Engineer: The target is the divalent-cation tolerance protein CutA from Acidobacteriota: MTEACVIFTTCGSEETALTIAAALVDQGVAACVNILPGLKSYYYYMGGTHLDEEVMLMIKSTKDRFEDVSQVITELHTYEVPEILMFPVEAASPAFLDWVRQSIAKPEYP

The starting antibody Fv, with heavy (HC) and light (LC) chains each numbered sequentially, is: VH: QVQLQESGPGLVKPSQTLSLTCSFSGFDKKIKTTAVGWIRQPSGKGLEWLAHITSFGNKSYNPSLKSRLTISKDTSKNQVSLKITSVTAADTAVYFCARENDKTMAFDSWGQGTLVTVSS VL: DIQMTQSTSSLSASVGDRVTITCRASQSVEQFLNWYQQKPGKAVKLLIYWTSKLQSGVPSRFSGSGSGTDYTLTISSLQQEDFATYFCQQGLLHPFTFGQGTKLEIK

Backbone model:
Amino acid sequence: MTEACVIFTTCGSEETALTIAAALVDQGVAACVNILPGLKSYYYYMGGTHLDEEVMLMIKSTKDRFEDVSQVITELHTYEVPEILMFPVEAASPAFLDWVRQSIAKPEYP
Amino acid sequence: QVQLQESGPGLVKPSQTLSLTCSFSGFDKKIKTTAVGWIRQPSGKGLEWLAHITSFGNKSYNPSLKSRLTISKDTSKNQVSLKITSVTAADTAVYFCARENDKTMAFDSWGQGTLVTVSS
Amino acid sequence: DIQMTQSTSSLSASVGDRVTITCRASQSVEQFLNWYQQKPGKAVKLLIYWTSKLQSGVPSRFSGSGSGTDYTLTISSLQQEDFATYFCQQGLLHPFTFGQGTKLEIK
């Protein structure tokens, strides 16, 4: 099990998705964000079924940055209760892990 | 409410290290949770982004100067500092610190700037 | 690096004129485009963020537009206090980069 994780969130538009992605990387809490358009979301809500088009963000980070990532997503998301799901990475190539680690290393101090 | 103030040496000799400090003053705003960038302007020229330190304390540097730059935050003094090693005449500029809005990546509050001249 | 070009370095205008300042990026900046005003002896002031959003306290005669690589700042009716240098800045990719500036002078 590595220190790395993948975090998923979904957005109503590519505009919102890019805003969140840029902020996550700029603030140094994610090494990479993939923006996956063309998501169809089929679900129950308030007694009916719904079919919406959404955009998925696949966020590469480390487990110790999950709360920081969640804070940025929550501040910028258009949904009142956004989906934020973390999946730990069991294994990854060493070069990729090194790059993720260096991109988002949590500062030691003030 | 937040006011930023740059502090620097005014004059630095070539090959020395230039040290700059950005102080938050006035009304109790926490540099700990504030993203701060350094931007410089050579005389009669445009603006050049040098570095930032984010709300989470993460750092990013302009790659054209990366090996020469160090940015740090001292939350006990409510200050951000920038060091530039091995300075030359090309580093002569007005140096600004500015608050970065980390949602828009815009600099929404700027200090007045401090002139640094690199001269023998 | 994304290069930001302001093709006009100096522009003369009179009070009451409609003024347009242009900014071109070397690649799309996806609406992460900000405008600043700089006057001698004053702190730099943010006018417009994210292409068209007016910063709090900025007069409504300032507006921004554009997309992709091409962006504009417009002053609908120039005032005495608007004579300054105006810079665009992209905020999409590090390093953040600025246009070289457009100096707006009184005719």
């Amino acid at each position: 099990m590595t220190e790395a994780c993948v975090i998923f969130t979904t957005c109503g538009s590519e505009e919102t998705a890019l805003t969140i992605a840029a902020a996550l990387v700029d603030q140094g809490v994610a090494a990479c964000v993939n923006i996956l358009p063309g998501l169809k979301s089929y679900y129950y809500y308030m007694g009916g079924t719904h079919l919406d088009e959404e955009v998925m963000l696949m966020i590469k980070s480390t487990k110790d940055r999950f709360e920081d990532v969640s804070q940025v997503i929550t501040e910028l998301h258009t949904y009142e209760v956004p989906e934020i799901l973390m999946f730990p990475v069991e294994a990854a190539s060493p070069a990729f892990l090194d790059w993720v680690r260096q991109s988002i290393a949590k500062p030691e101090y003030p | 409410q937040v006011q930023l103030q740059e502090s620097g040496p005014g004059l630095v000799k070539p090959s020395q290290t230039l040290s700059l400090t950005c102080s938050f003053s006035g009304f109790d705003k926490k540099i700990k949770t504030t993203a701060v960038g350094w931007i410089r302007q050579p005389s009669g020229k445009g603006l050049e982004w040098l570095a930032h330190i984010t709300s989470f304390g993460n750092k990013s540097y302009n790659p054209s100067l990366k090996s020469r730059l160090t940015i740090s935050k001292d939350t006990s003094k409510n200050q951000v500092s920038l060091k530039i090693t091995s300075v030359t005449a090309a580093d002569t500029a007005v140096y600004f610190c500015a608050r970065e809005n980390d949602k828009t990546m815009a600099f929404d509050s700027w200090g007045q700037g401090t002139l640094v001249t690199v001269s023998s | 690096d994304i290069q930001m070009t302001q093709s006009t370095s100096s522009l003369s205008a009179s009070v009451g004129d409609r003024v347009t300042i242009t900014c071109r990026a070397s690649q799309s900046v996806e609406q992460f485009l900000n405008w600043y005003q700089q006057k001698p002896g004053k702190a730099v002031k943010l006018l417009i963020y994210w292409t068209s959003k007016l910063q709090s306290g900025v007069p409504s005669r300032f507006s921004g537009s554009g997309s992709g690589t091409d962006y504009t700042l417009t002053i609908s009716s120039l005032q005495q206090e608007d004579f300054a240098t105006y810079f665009c800045q992209q905020g999409l990719l590090h390093p953040f980069t600025f246009g070289q500036g457009t100096k707006l002078e009184i005719k």

Analyst: All structures and binding changes here are computed predictions, not measurements.

Engineer: Does HC F56Q make this antibody a weaker binder?

Analyst: Yes, it is predicted to be far weaker. HC Phe56, in CDR-H2, rests against target Gln27, Val29, Asp68, Gln71 and Val72. With glutamine there is no reliable pose to inspect, but a flexible polar side chain probably cannot replace a ring covering the valines.

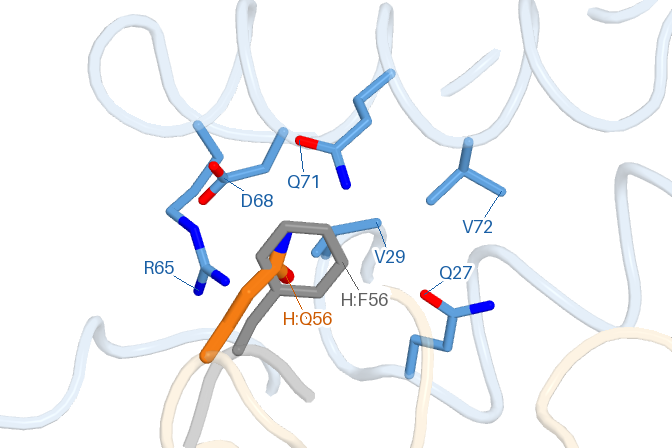
HC F56Q is laid onto the earlier pose near target Gln27, Val29 and Val72, with the old side chain gray, the new one orange and target residues blue. Here and below, any dashes link polar atoms that lie close in one sampled model; only those that persist from model to model count as bonds in the text.

Engineer: What is the expected binding outcome of HC T54N?

Analyst: Probably greatly diminished binding. HC Thr54, also in CDR-H2, lies against target Gln27 and hydrogen bonds to its backbone. The variant cannot be placed with confidence, so it is only an inference that this spot needs threonine's compact, branched shape.

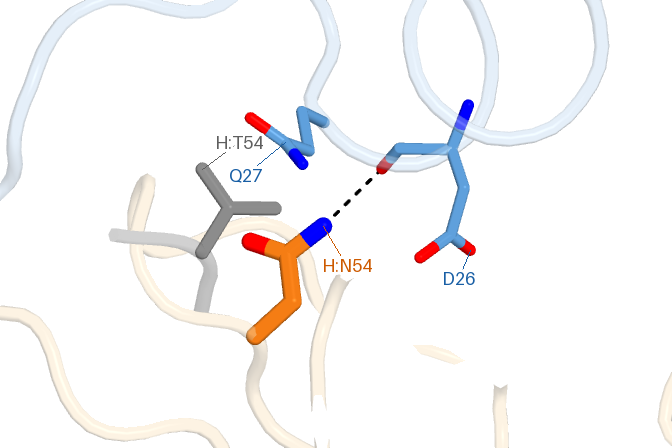
HC T54N is shown with target Asp26 and Gln27.

Engineer: Briefly: HC D102L and binding?

Analyst: A large predicted improvement, and this becomes the working design. In CDR-H3, HC Asp102 touches target Gln27 and bonds to it through its own backbone, whereas leucine packs against target Ala23 and Gln27. A nonpolar side chain plausibly suits this helix better than a carboxylate near target Asp26.

Elsewhere, the backbones of HC Lys32 and Thr33 gain hydrogen bonds to target Glu75, and LC Lys53 forms a salt bridge with target Glu15. HC Asn58 loses its bond to the backbone of target Gly28.

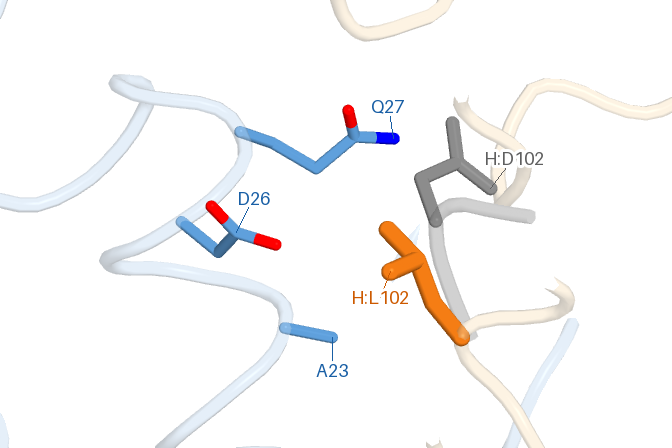
HC D102L is shown with target Ala23, Asp26 and Gln27.

Engineer: Does the HC T34Y variant bind more tightly than the working design?

Analyst: No, predicted binding is essentially unchanged, so threonine stays. Either residue at this CDR-H1 position only grazes target Gln27. HC Ser55 gains a hydrogen bond to that glutamine, perhaps offset as LC Phe32 loses contact with target Ala22 and LC His94 loses its bond to target Asp26.

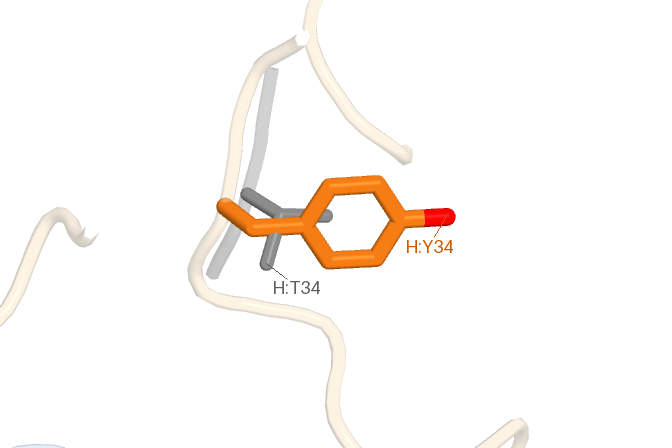
HC T34Y is shown with no target residue close enough to draw.

Engineer: Should HC N58D be avoided?

Analyst: Not necessarily; it is predicted to be neutral, though it isn't kept. HC Asn58, in CDR-H2, bonds to the backbone of target Asp26 and touches target Gln27 and Gly28. Aspartate keeps that packing but trades the bond for a salt bridge with target Arg65 and contact with target Pro107, apparently an even exchange.

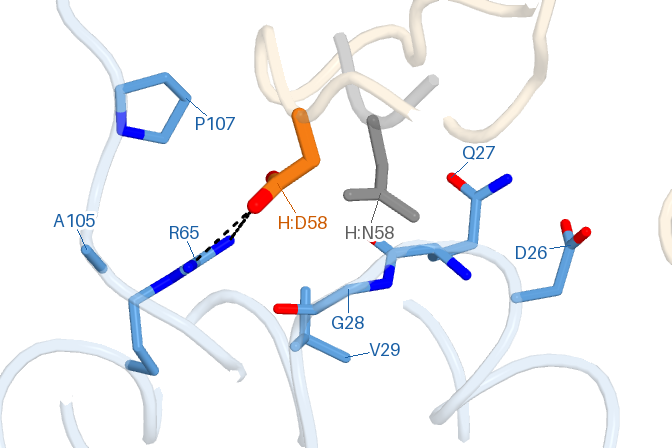
HC N58D is shown with target Asp26, Gln27, Gly28, Arg65 and Pro107.

Engineer: What's the likely effect of LC E30S?

Analyst: Likely no real change, and glutamate stays. LC Glu30, in CDR-L1, leans on target Leu18, which the shorter serine hardly reaches. LC Phe32 also loses contact with target Ala22, suggesting that neither contact contributes much.

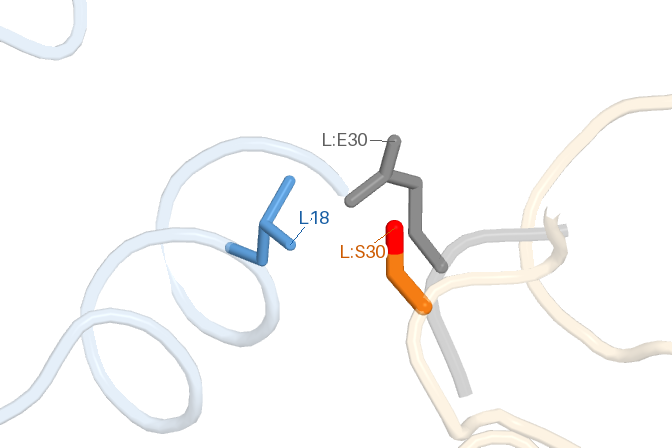
LC E30S is shown beside target Leu18.

Engineer: Does HC N58K weaken binding?

Analyst: No, modelled binding is about the same, and asparagine stays. Lysine gives up the bond to the backbone of target Asp26 and lies along target Gln27, Gly28 and Ala105, while HC Leu102 loses contact with target Ala23. Since both charges are tolerated, charge seems to matter little here.

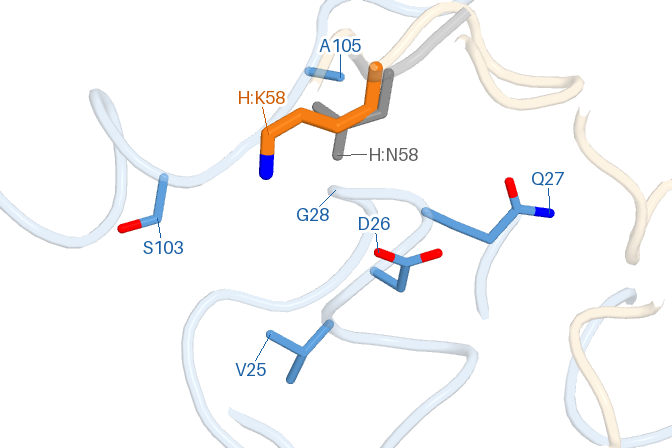
HC N58K is shown with target Asp26, Gln27, Gly28 and Ala105.

Engineer: What outcome is expected from HC S55L?

Analyst: Probably diminished binding, so serine stays. Both residues at this CDR-H2 position merely brush target Gln27. HC Lys32 gains packing against target Glu75, but HC Leu102 loses target Ala23 and LC Phe32 loses target Ala22. A bulky nonpolar group may shift how the loop sits, though the local contacts don't establish that.

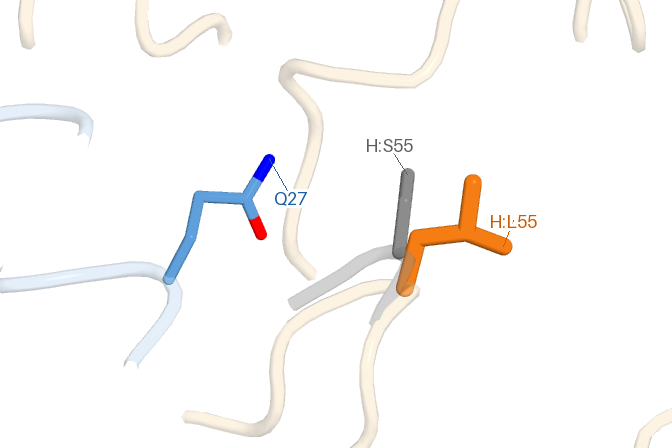
HC S55L is shown beside target Gln27.

Engineer: In brief, what does HC F56N do to binding?

Analyst: It is predicted to impair it, so phenylalanine stays. Asparagine still touches target Gln27 and bonds to its backbone, but loses the ring's contacts with target Val29, Asp68 and Val72. HC Asn58 also loses target Gly28, LC Phe32 loses target Ala22, and LC His94 no longer bonds to target Asp26. Both amides tried here do worse, which suggests a need for broad nonpolar contact.

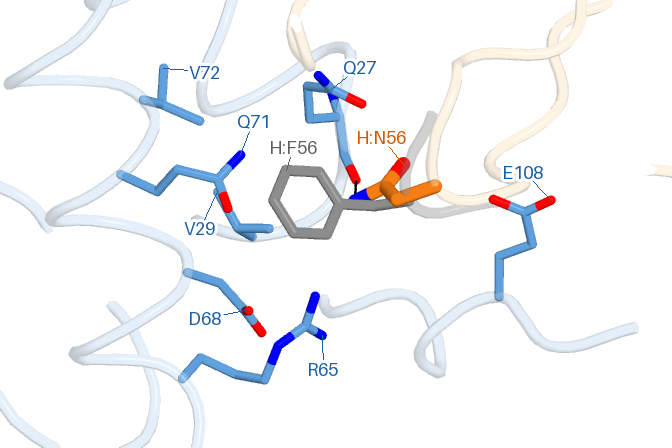
HC F56N is shown with target Gln27, Val29, Asp68 and Val72.

Engineer: Does HC E100L bind more tightly than the working design?

Analyst: Yes, it is predicted to bind more tightly, and it joins HC D102L in the working design. HC Glu100, in CDR-H3, puts a negative charge near target Asp26. Leucine makes no lasting target contact, so the gain probably comes from relieving repulsion. In addition, HC Ser55 bonds to target Gln27, HC Asn58 reaches target Ala105, and HC Leu102 exchanges contact with target Ala23 for Asp26.

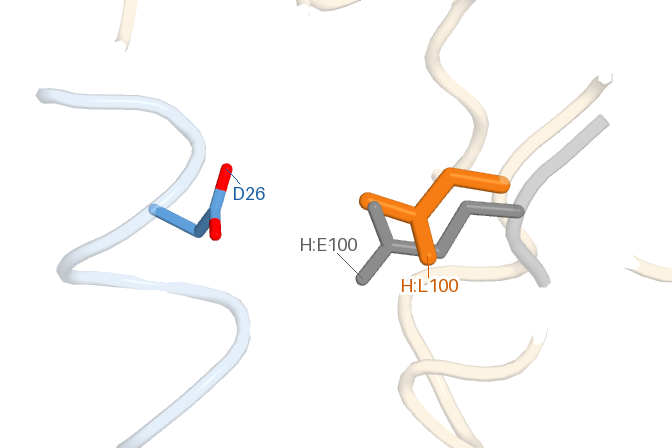
HC E100L is shown near target Asp26.

Engineer: Should HC T34Y be avoided in this new background?

Analyst: Not necessarily; this trial also predicts it to be neutral, and it is left out. Threonine now has no consistent target contact, and tyrosine only skims target Gln27. HC Phe56 gains packing against target Gln71, while HC His52 loses packing against target Asp26. The added ring seems to find little to hold.

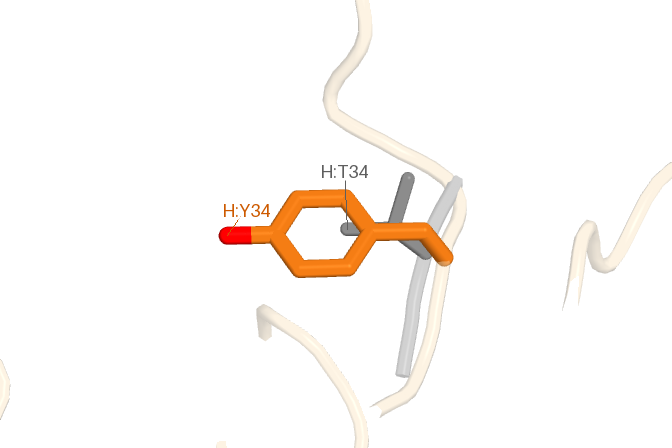
HC T34Y is shown with no target residue within drawing range.

Engineer: What's the likely effect of LC T51I?

Analyst: Likely a gain in binding, and it is carried forward. Neither residue at this CDR-L2 position keeps contact with the target. However, LC Gln31 now packs against target Glu15 and hydrogen bonds to its backbone and to target Thr19, while LC Trp50 loses contact with that glutamate. Isoleucine may act indirectly, by repositioning the neighboring CDR-L1.

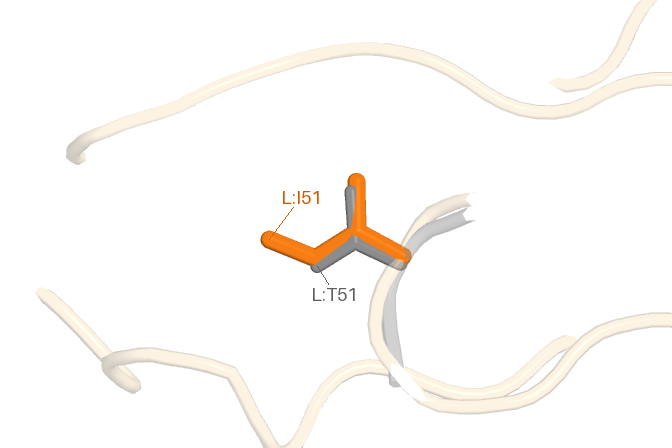
LC T51I is shown with no target residue near enough to appear.

Engineer: Does LC F96Y make the antibody a weaker binder?

Analyst: No, computed binding is about the same, and phenylalanine stays. LC Phe96, in CDR-L3, scarcely meets target Asp26, whereas tyrosine hydrogen bonds to it. The cost of stripping water from these polar groups may cancel the benefit, as may the loss of the bond from the HC Phe56 backbone to target Gln27.

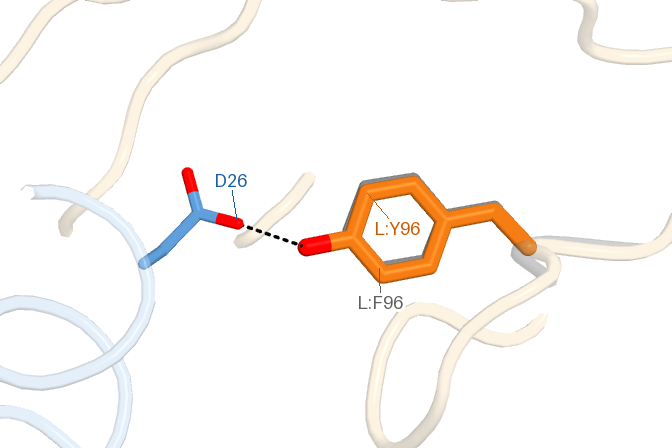
LC F96Y is shown beside target Asp26.

Engineer: What is the expected outcome of LC Q31F?

Analyst: Probably unchanged binding, so glutamine stays. Its hydrogen bonds to target Thr19 and the backbone of target Glu15 disappear, while the ring lies against target Glu15 and Leu18. This stretch of helix appears to accept nonpolar packing in place of polar bonds.

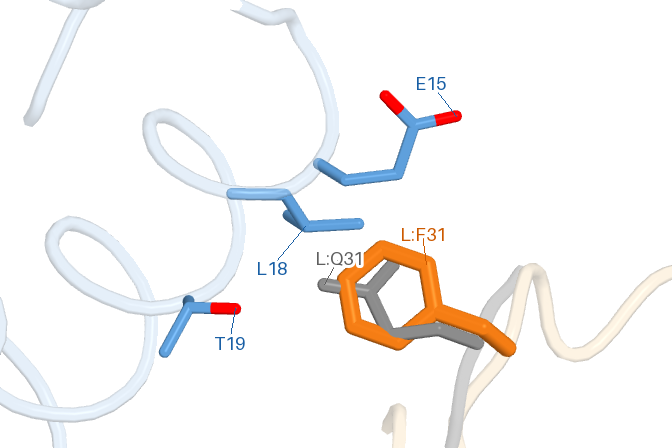
LC Q31F is shown with target Glu15, Leu18 and Thr19.

Engineer: Briefly: HC T33N and binding?

Analyst: No real effect is predicted, and threonine stays. HC Thr33, in CDR-H1, sits against target Val72, Glu75 and Leu76, bonding to the glutamate through both backbone and side chain. The similarly sized asparagine preserves all of this, and its extra bond to target Gln27 brings no evident benefit.

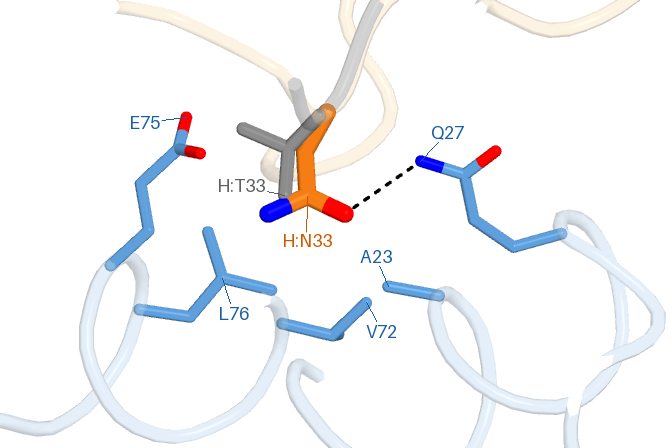
HC T33N is shown with target Gln27, Val72, Glu75 and Leu76.

Engineer: Does HC S55N bind more tightly than the working design?

Analyst: No, predicted binding is essentially unchanged, and serine stays. Its hydrogen bond to target Gln27 gives way to a glancing contact, and the HC Phe56 backbone loses its bond to the same residue. Those bonds seem dispensable. Given leucine's poorer result in an earlier background, modest size or polarity may matter more.

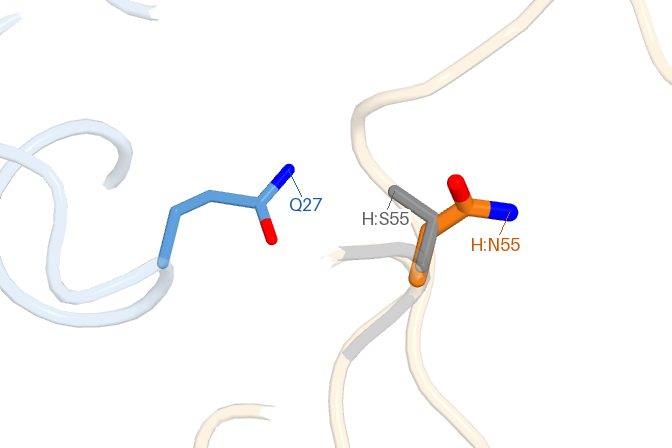
HC S55N is shown beside target Gln27.

Engineer: Which design is best overall?

Analyst: The one carrying HC D102L + HC E100L + LC T51I, which is predicted to bind far better than the start and has a confidently modelled interface. Its sequence is: VH: QVQLQESGPGLVKPSQTLSLTCSFSGFDKKIKTTAVGWIRQPSGKGLEWLAHITSFGNKSYNPSLKSRLTISKDTSKNQVSLKITSVTAADTAVYFCARLNLKTMAFDSWGQGTLVTVSS VL: DIQMTQSTSSLSASVGDRVTITCRASQSVEQFLNWYQQKPGKAVKLLIYWISKLQSGVPSRFSGSGSGTDYTLTISSLQQEDFATYFCQQGLLHPFTFGQGTKLEIK

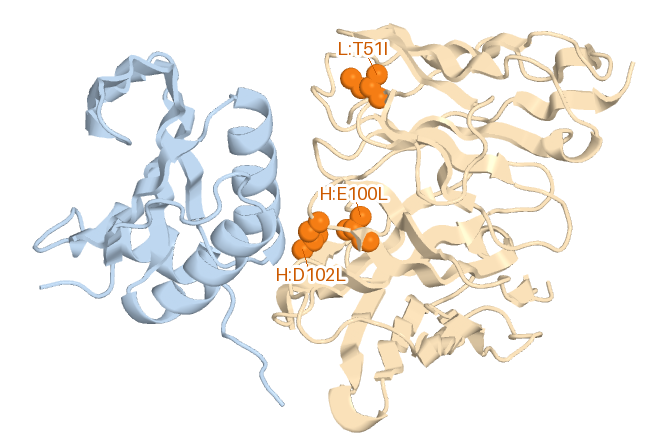
The whole final complex shows the target in pale blue and the binder in pale orange, with the HC D102L + HC E100L + LC T51I side chains as orange spheres.

Engineer: What does this target want from a binder?

Analyst: The predictions favor an interface centered on target Asp26 and Gln27. In CDR-H2, they favor HC Thr54 against that glutamine and a large nonpolar ring, HC Phe56, over target Val29 and Val72. Around target Asp26, they prefer leucine to acidic residues at HC 100 and 102, with HC Met105 packing alongside and HC His52 and LC His94 supplying hydrogen bonds, though those last three are untested by substitution.

On the flanks, a small polar residue at HC 33 meets target Glu75, and either glutamine or phenylalanine at LC 31 suits the helix around target Glu15. Isoleucine is favored at LC 51, probably as indirect support, and HC 58 tolerates either charge.

The predictions argue against acidic side chains at HC 100 and 102, amides at HC 56, asparagine at HC 54 and leucine at HC 55. They also give little reason to count on an added hydrogen bond or salt bridge alone.